The starting design is a 93-residue helical minibinder that lays two helices across bacterial V-type ATP synthase subunit F.

Target sequence: MYKIAVMGDKDSVLGFKALGLEVCPVDSPEEGREALHRMAKENYAIIYMTEQLAAQLPQEIARYKDALTPAIILIPGKEGSLGIGMANVKTAVERAVGADIL

Starting binder sequence: NNWEDLTPEEKTAATTREMLLNALLGFAQEYLSFVESSDLNRDQVDFIYRKVRLSYVKAYPVVKDGMSEDDLETVRRIERIIEILEEKAKAAN

The predicted pose of the binder on its target:
């Protein structure tokens, strides 16, 4: 049975509970590496990972590009995109946070 | 209908759904770009097709309810990429 999780810093990933996704908040690349290794043994189809965390784990992510699962799919974090899809990331973050700021 | 009529929870779901779909589209685009820029055999292209397709199939139930018109367009783009990958897998040696 395949599972889906969202991994990254708490502030960036907590909103994914609104879609019923498992959330795996991590505070460091060391925690992220350990969680990724554990999840790889537990039949995760997809691990959504913040770009900020992914930037700190390039070798771990490369390890899975040749595997059918897990698919590691990058999402923007609280600091926004690192250059990929920045306009979409800023819009989504501004909408979620903008309801509170505006 | 209107953004301002949504509860905070509904707004979070909408922005999160948009984010997931955009991320999946980027993932699919990256793999298609790799296939188009590389000399891959049939098994390699088929593997990429299956990986992208599996990711879409598993993500879709999470996002299918409540999609905006922009979300629907993103889905159409992802589905088109999957179709292209399938065609390339059939055509590869």
């Amino acid at each position: 049975m395949y599972k889906i999780a969202v991994m990254g810093d708490k502030d960036s990933v907590l909103g994914f509970k609104a879609l019923g996704l498992e959330v795996c908040p991590v505070d460091s690349p060391e925690e992220g590496r350990e969680a990724l290794h554990r999840m790889a043994k537990e039949n995760y189809a997809i691990i959504y990972m913040t770009e900020q965390l992914a930037a700190q784990l390039p070798q771990e992510i490369a390890r899975y590009k040749d595997a059918l699962t897990p698919a590691i799919i990058l999402i923007p974090g609280k600091e926004g995109s690192l250059g990929i899809g920045m306009a979409n990331v800023k819009t989504a973050v501004e909408r979620a946070v903008g309801a509170d700021i505006l | 209908n209107n953004w301002e009529d949504l509860t905070p929870e509904e707004k979070t779901a909408a922005t999160t759904r948009e984010m997931l779909l955009n991320a999946l589209l980027g993932f699919a685009q990256e793999y298609l770009s790799f296939v188009e820029s590389s000399d891959l055999n049939r098994d390699q292209v088929d593997f990429i097709y299956r990986k992208v397709r599996l990711s879409y199939v598993k993500a879709y139930p999470v996002v299918k309810d409540g999609m905006s018109e922009d979300d629907l367009e993103t889905v159409r783009r992802i589905e088109r990429i999957i179709e292209i990958l399938e065609e390339k897998a059939k055509a590869a040696n």

Every structure and every verdict on binding here comes from a computed prediction, with nothing measured.

On binder helix 1, T12, T16, M19 and L20 cover a largely nonpolar patch around target G15, F16, A18 and L19, while binder F27 rests on target A71 and I73. On helix 2, F47, R50, K51 and L54 follow the target loop around A67 and L68. Further along, binder S55 meets target I46, binder K58 meets target Y2 and A45, and binder V62 meets target L19 and L21. Each step alters the best design so far, called the working design, and is compared with it.

The first step is T16L+A23L, and its predicted effect on affinity is severely detrimental. Binder T16 sits against target F16 and L19, and A23 grazes the target strand from I73 to I75. With both leucines, the binder has no reliable placement. Crowding under helix 1 is plausible, but neither substitution can be blamed individually.

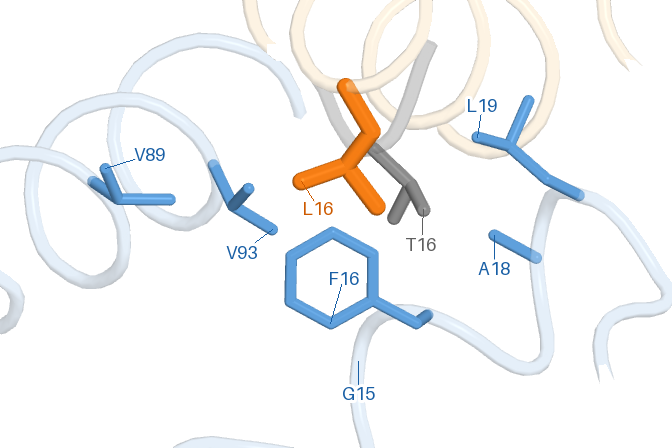
T16L near target F16 and L19, with the old side chain gray, the new one orange and target residues blue. In every panel, a dashed line is a polar contact in that particular model; the discussion ignores those that don't recur across predictions.

If K51M is tested, it is expected to come out far behind the working design. The lysine hydrogen-bonds to the backbone of target Y64 and A67 and touches A71. Methionine is similarly long but cannot donate a side-chain hydrogen bond, which may explain why no dependable bound arrangement emerges.

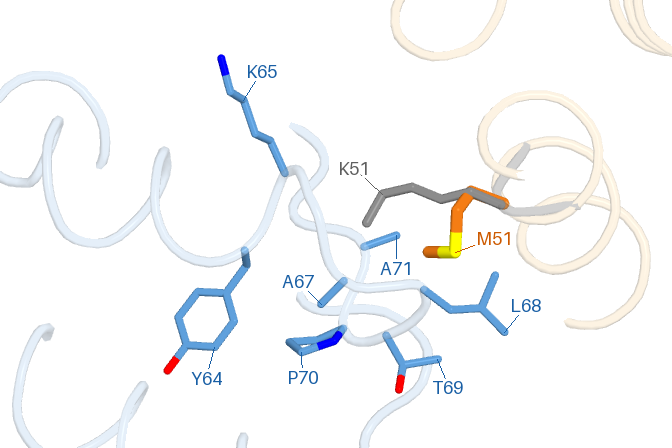
K51M beside target Y64, A67 and A71.

Given S55F+K58L, the model expects greatly diminished binding. Originally these helix 2 residues contact target I46, Y2 and A45, but the variant cannot be placed with confidence. A ring may be too large for the serine's space, or leucine may be a poor substitute for lysine; the pair leaves this unresolved.

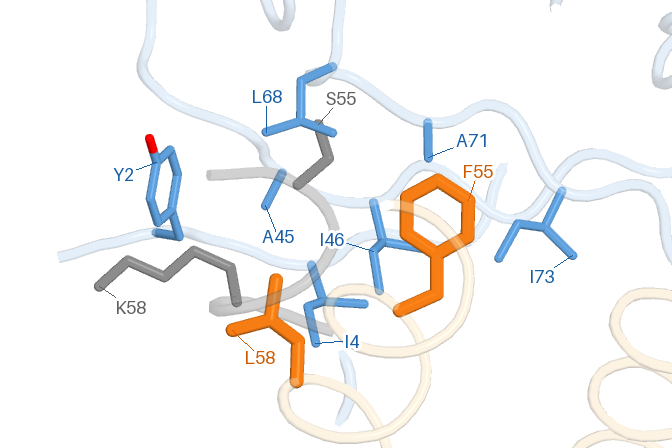
S55F+K58L with target Y2, A45 and I46.

If the binder is given T16A, it is predicted to bind the target far better. Alanine keeps the threonine's contacts with target F16 and L19, and binder A23 now reaches target Y48. A smaller side chain without a hydroxyl probably lets helix 1 settle closer to this nonpolar surface. T16A enters the working design.

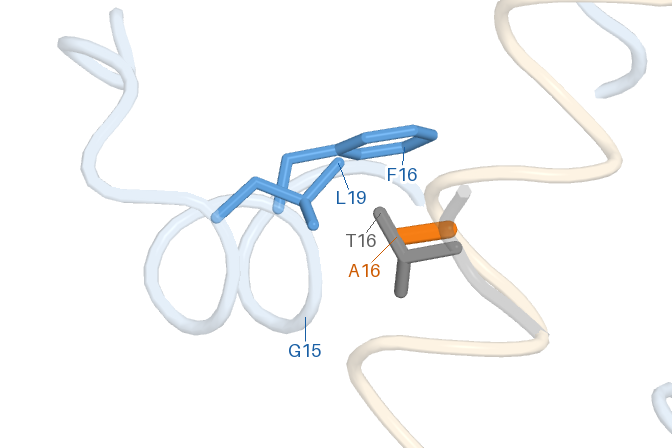
T16A facing target G15, F16 and L19.

The binder is next changed by T12Q, and no net effect on binding is predicted. Although the binder shifts, glutamine lies against target G15 and A18 as threonine does. Its extra length finds no new partner, and T12 stays.

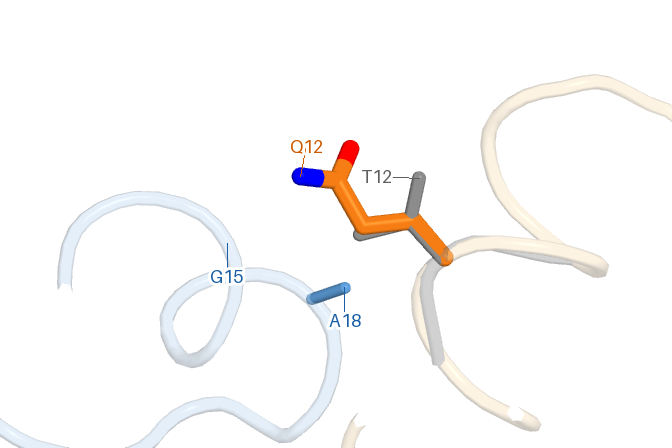
T12Q next to target G15 and A18.

For T12S+F47Y, the computed effect on affinity is strongly detrimental. Serine, lacking threonine's methyl group, only brushes target G15 and A18. At binder position 47, packing against target D66, A67 and L68 gives way to a hydrogen bond with the K65 backbone, and binder K51 loses target A71. New helix 1 contacts with target G85 and V89 apparently do not compensate, and either substitution could be responsible.

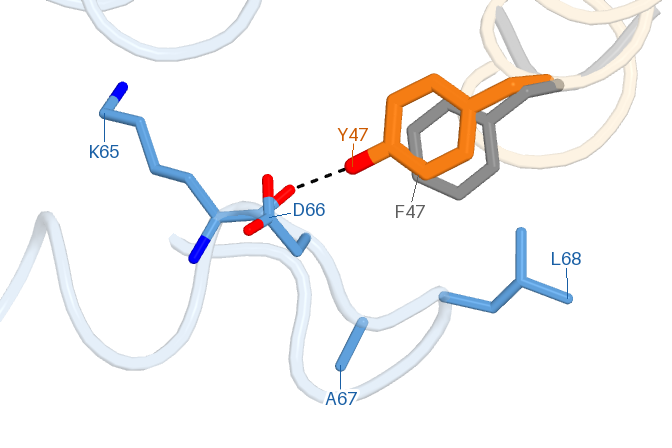
F47Y along target K65, D66, A67 and L68.

A16V+K51L should, by prediction, fall far behind the working design. No credible complex is found. Valine adds bulk where alanine fits against target F16 and L19, while leucine cannot make the lysine's bonds to the backbone of target Y64 and A67. Earlier steps make both suspect.

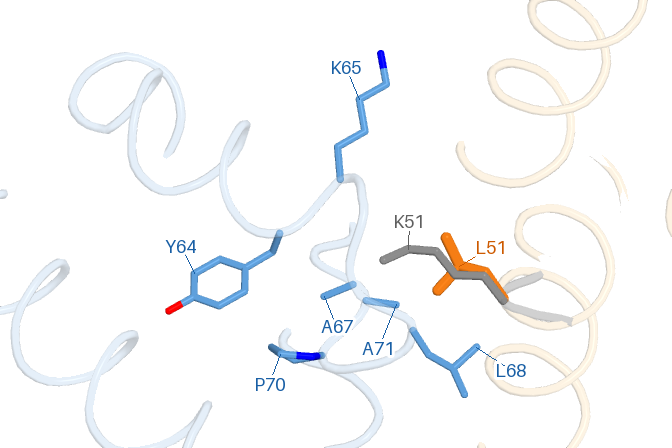
K51L near target Y64, A67, L68 and A71.

With A59L, the model expects improved binding. This helix 2 alanine scarcely reaches target strand residues I4, I46 and Y48, whereas leucine rests against Y48, probably filling spare room. The binder also shifts, so that its L20 gains a backbone hydrogen bond to target Y48 and loses contact with target L19. A59L is carried forward.

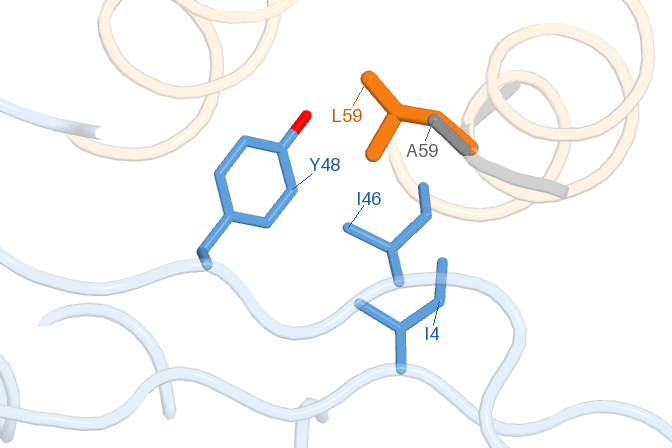
A59L opposite target I4, I46 and Y48.

Given K51T, the binder is predicted to hold the target far less well. In the working design, the lysine bonds to the backbone of target K65 and A67 and leans on A71. Threonine only skims target L68 and A71. Together with K51M, this suggests that the position needs both reach and a hydrogen-bond donor.

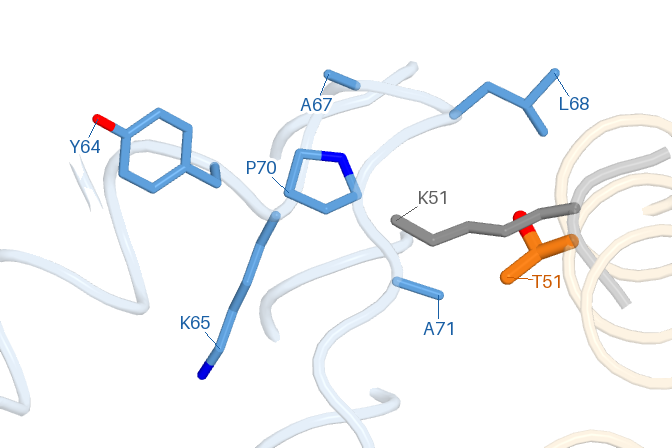
K51T with target K65, A67, L68 and A71.

The next substitution is R17K, and what follows for modelled binding is no net change. Both long, positively charged side chains touch target L19 from helix 1. Binder A13 loses target A18 at no evident cost, and R17 is retained.

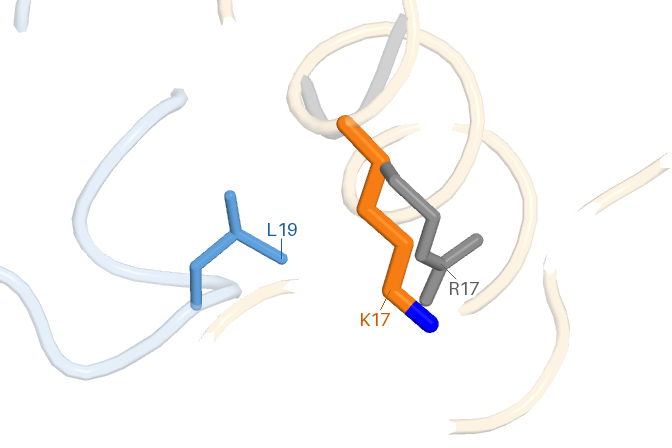
R17K beside target L19.

From E30A+I48Q, no effect on affinity is expected. On helix 1, position 30 gives up target G85 and M86; on helix 2, position 48 gives up target V93. Binder K51 meanwhile gains target L68. The lost contacts may be peripheral or offset by that gain, and the pair is not kept.

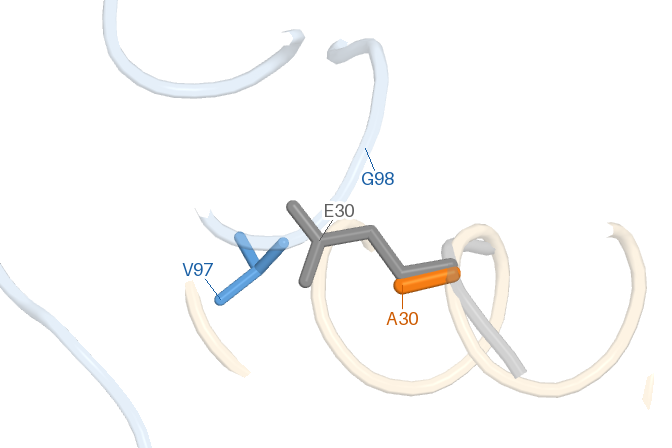
E30A shown with target V97 and G98.

If K58T+E86K is tested, it is predicted to finish ahead of the working design. Threonine preserves the lysine's contacts with target Y2 and A45 and adds I4, which binder L59 now touches too. A compact, branched side chain may suit this nonpolar corner. Position 86, on binder helix 3, has no lasting target contact before or after, yet its contribution cannot be excluded. Both substitutions are carried forward.

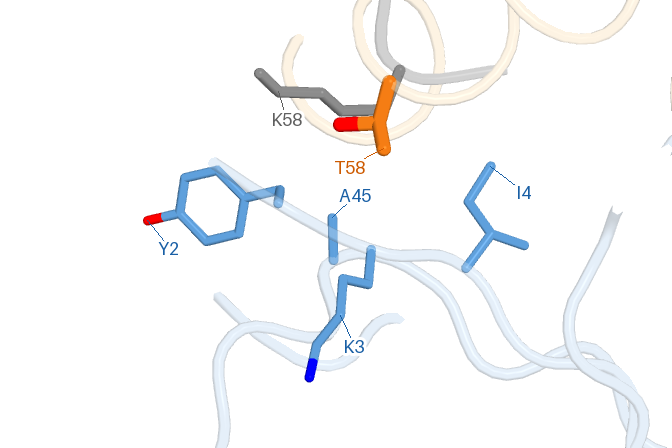
K58T among target Y2, K3, I4 and A45.

Given A23G, the model expects essentially unaltered binding. Removing the methyl group ends this helix 1 residue's contact with target Y48 and leaves only a glancing approach to I73 and L74. That contact seems dispensable, though A23 remains in the working design.

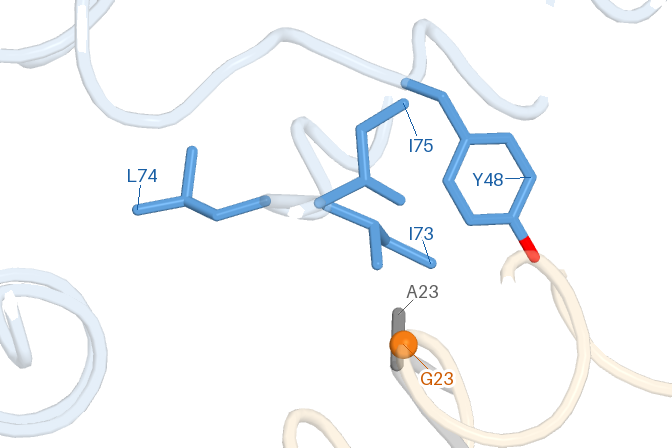
A23G near target Y48, I73 and L74.

With S55V, the binder is predicted to bind about as well as before. Valine keeps the serine's contact with target I46 and adds I73. Nearby, binder T58 gains target I46 while binder L59 loses target I4, so packing may simply be redistributed. S55 stays.

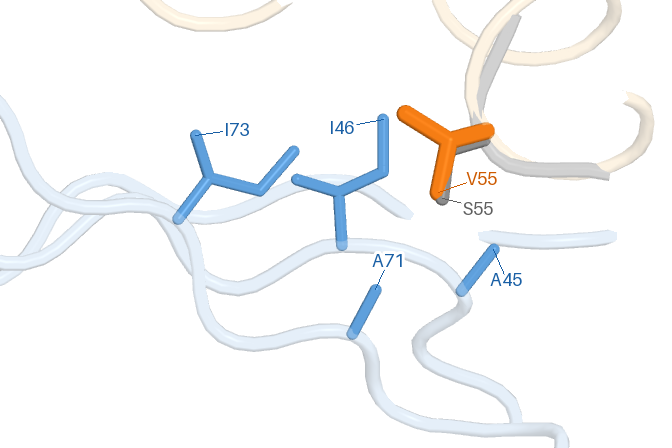
S55V facing target I46 and I73.

The binder is changed by L24M, with no net effect on computed binding. Leucine on helix 1 hardly meets target Y48 and I73, while flexible methionine settles against I73. The added contact brings no clear advantage and is not adopted.

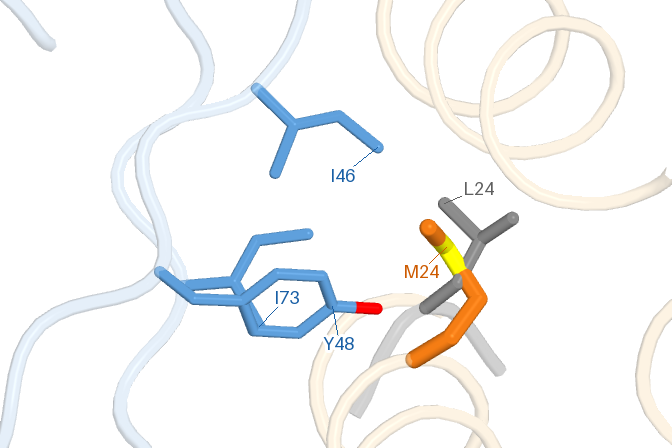
L24M with target I46, Y48 and I73.

For L24W, the predicted effect on affinity is detrimental. Tryptophan also reaches target I73, and binder Y31 gains a hydrogen bond to the target K65 backbone. These contacts do not explain the decline, although a large rigid ring may be harder to accommodate than leucine or methionine.

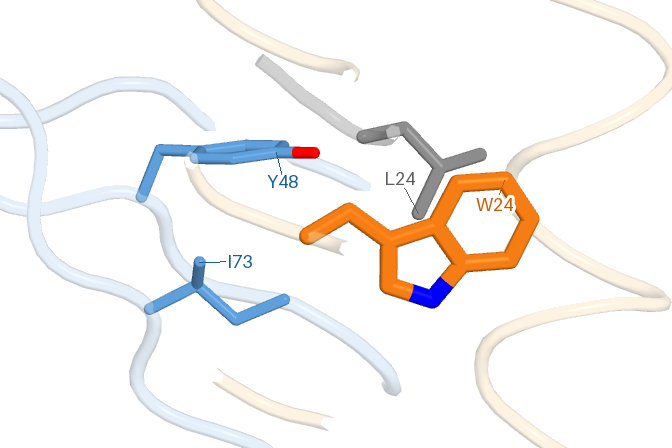
L24W beside target Y48 and I73.

F34V+N41L is expected to come out level with the working design. On helix 1, position 34 exchanges target V93 for V97. In the binder loop, leucine finds target L102 where asparagine has no consistent partner. These nonpolar contacts offer no apparent net gain, so neither substitution is kept.

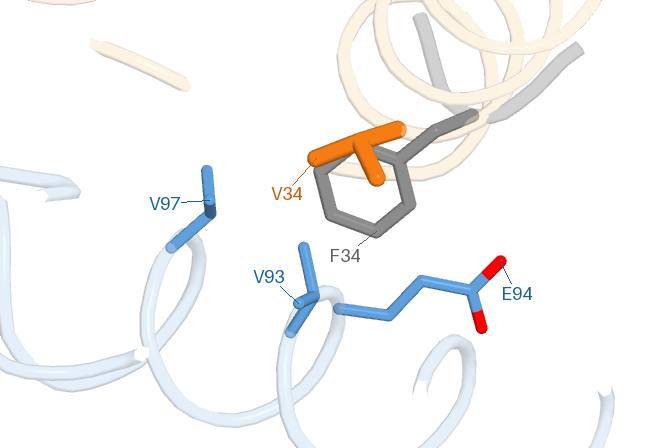
F34V near target V93, E94 and V97.

With A23S, the model expects binding to stay much the same. Serine maintains the alanine's contact with target Y48 and hydrogen-bonds to the target L74 backbone. The bond may only repay the cost of taking a hydroxyl out of water, and alanine is retained.

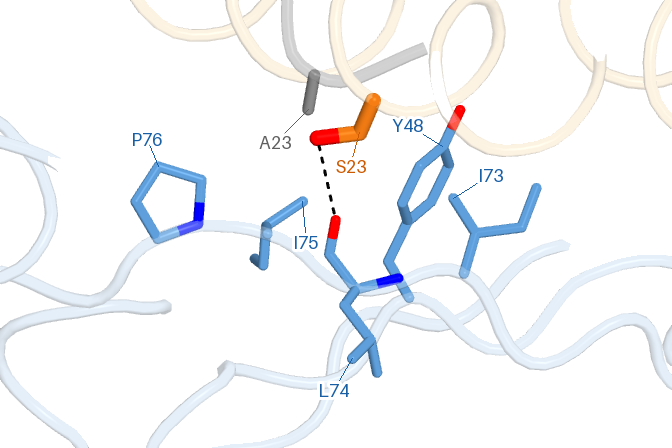
A23S alongside target Y48 and L74.

If the binder is given L20W, it is predicted to bind far worse. Tryptophan keeps the leucine's contacts with target F16 and Y48, including the backbone hydrogen bond, and adds target V6, L19 and L21. However, the binder shifts: its T12 loses target G15 and A18, and its A13 loses A18 as well. The ring probably levers that end of helix 1 away, and L20 stays.

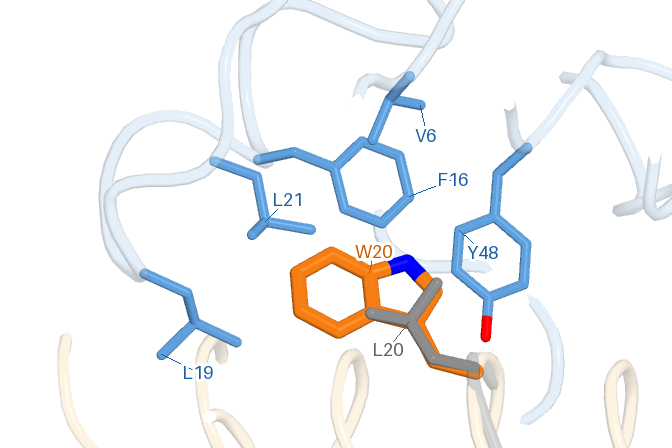
L20W among target V6, F16, L19, L21 and Y48.

The best design overall carries T16A+K58T+A59L+E86K. It has a confidently modelled interface and is predicted to bind far better than the starting design.

Final binder sequence: NNWEDLTPEEKTAATAREMLLNALLGFAQEYLSFVESSDLNRDQVDFIYRKVRLSYVTLYPVVKDGMSEDDLETVRRIERIIEILKEKAKAAN

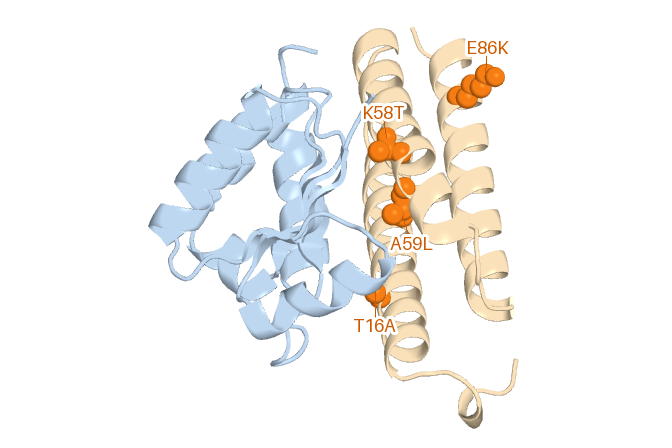
The final complex, with the target pale blue, the binder pale orange and side chains that differ from the start as orange spheres.

Against this target, the predictions favor a closely seated helix 1. That means a small alanine at binder position 16 against target F16 and L19, and leucine rather than tryptophan at position 20 against target F16 and Y48. Binder M19 and F27 extend the nonpolar face, though no step tests them. Position 23 accepts glycine, alanine or serine, and position 24 accepts leucine or methionine.

On helix 2, the predictions favor lysine at 51, able to reach and hydrogen-bond to the target backbone around A67, and leucine at 59 over target I4 and Y48. Threonine at 58 fits beside target Y2, I4 and A45, although its benefit is seen only together with E86K.

They disfavor replacing binder K51 with a short or nonpolar residue and putting tryptophan at 20 or 24. The pairs T16L+A23L, S55F+K58L and T12S+F47Y are also best avoided. Extra contacts alone are a poor guide, especially when they come at the expense of those that seat the rest of the binder.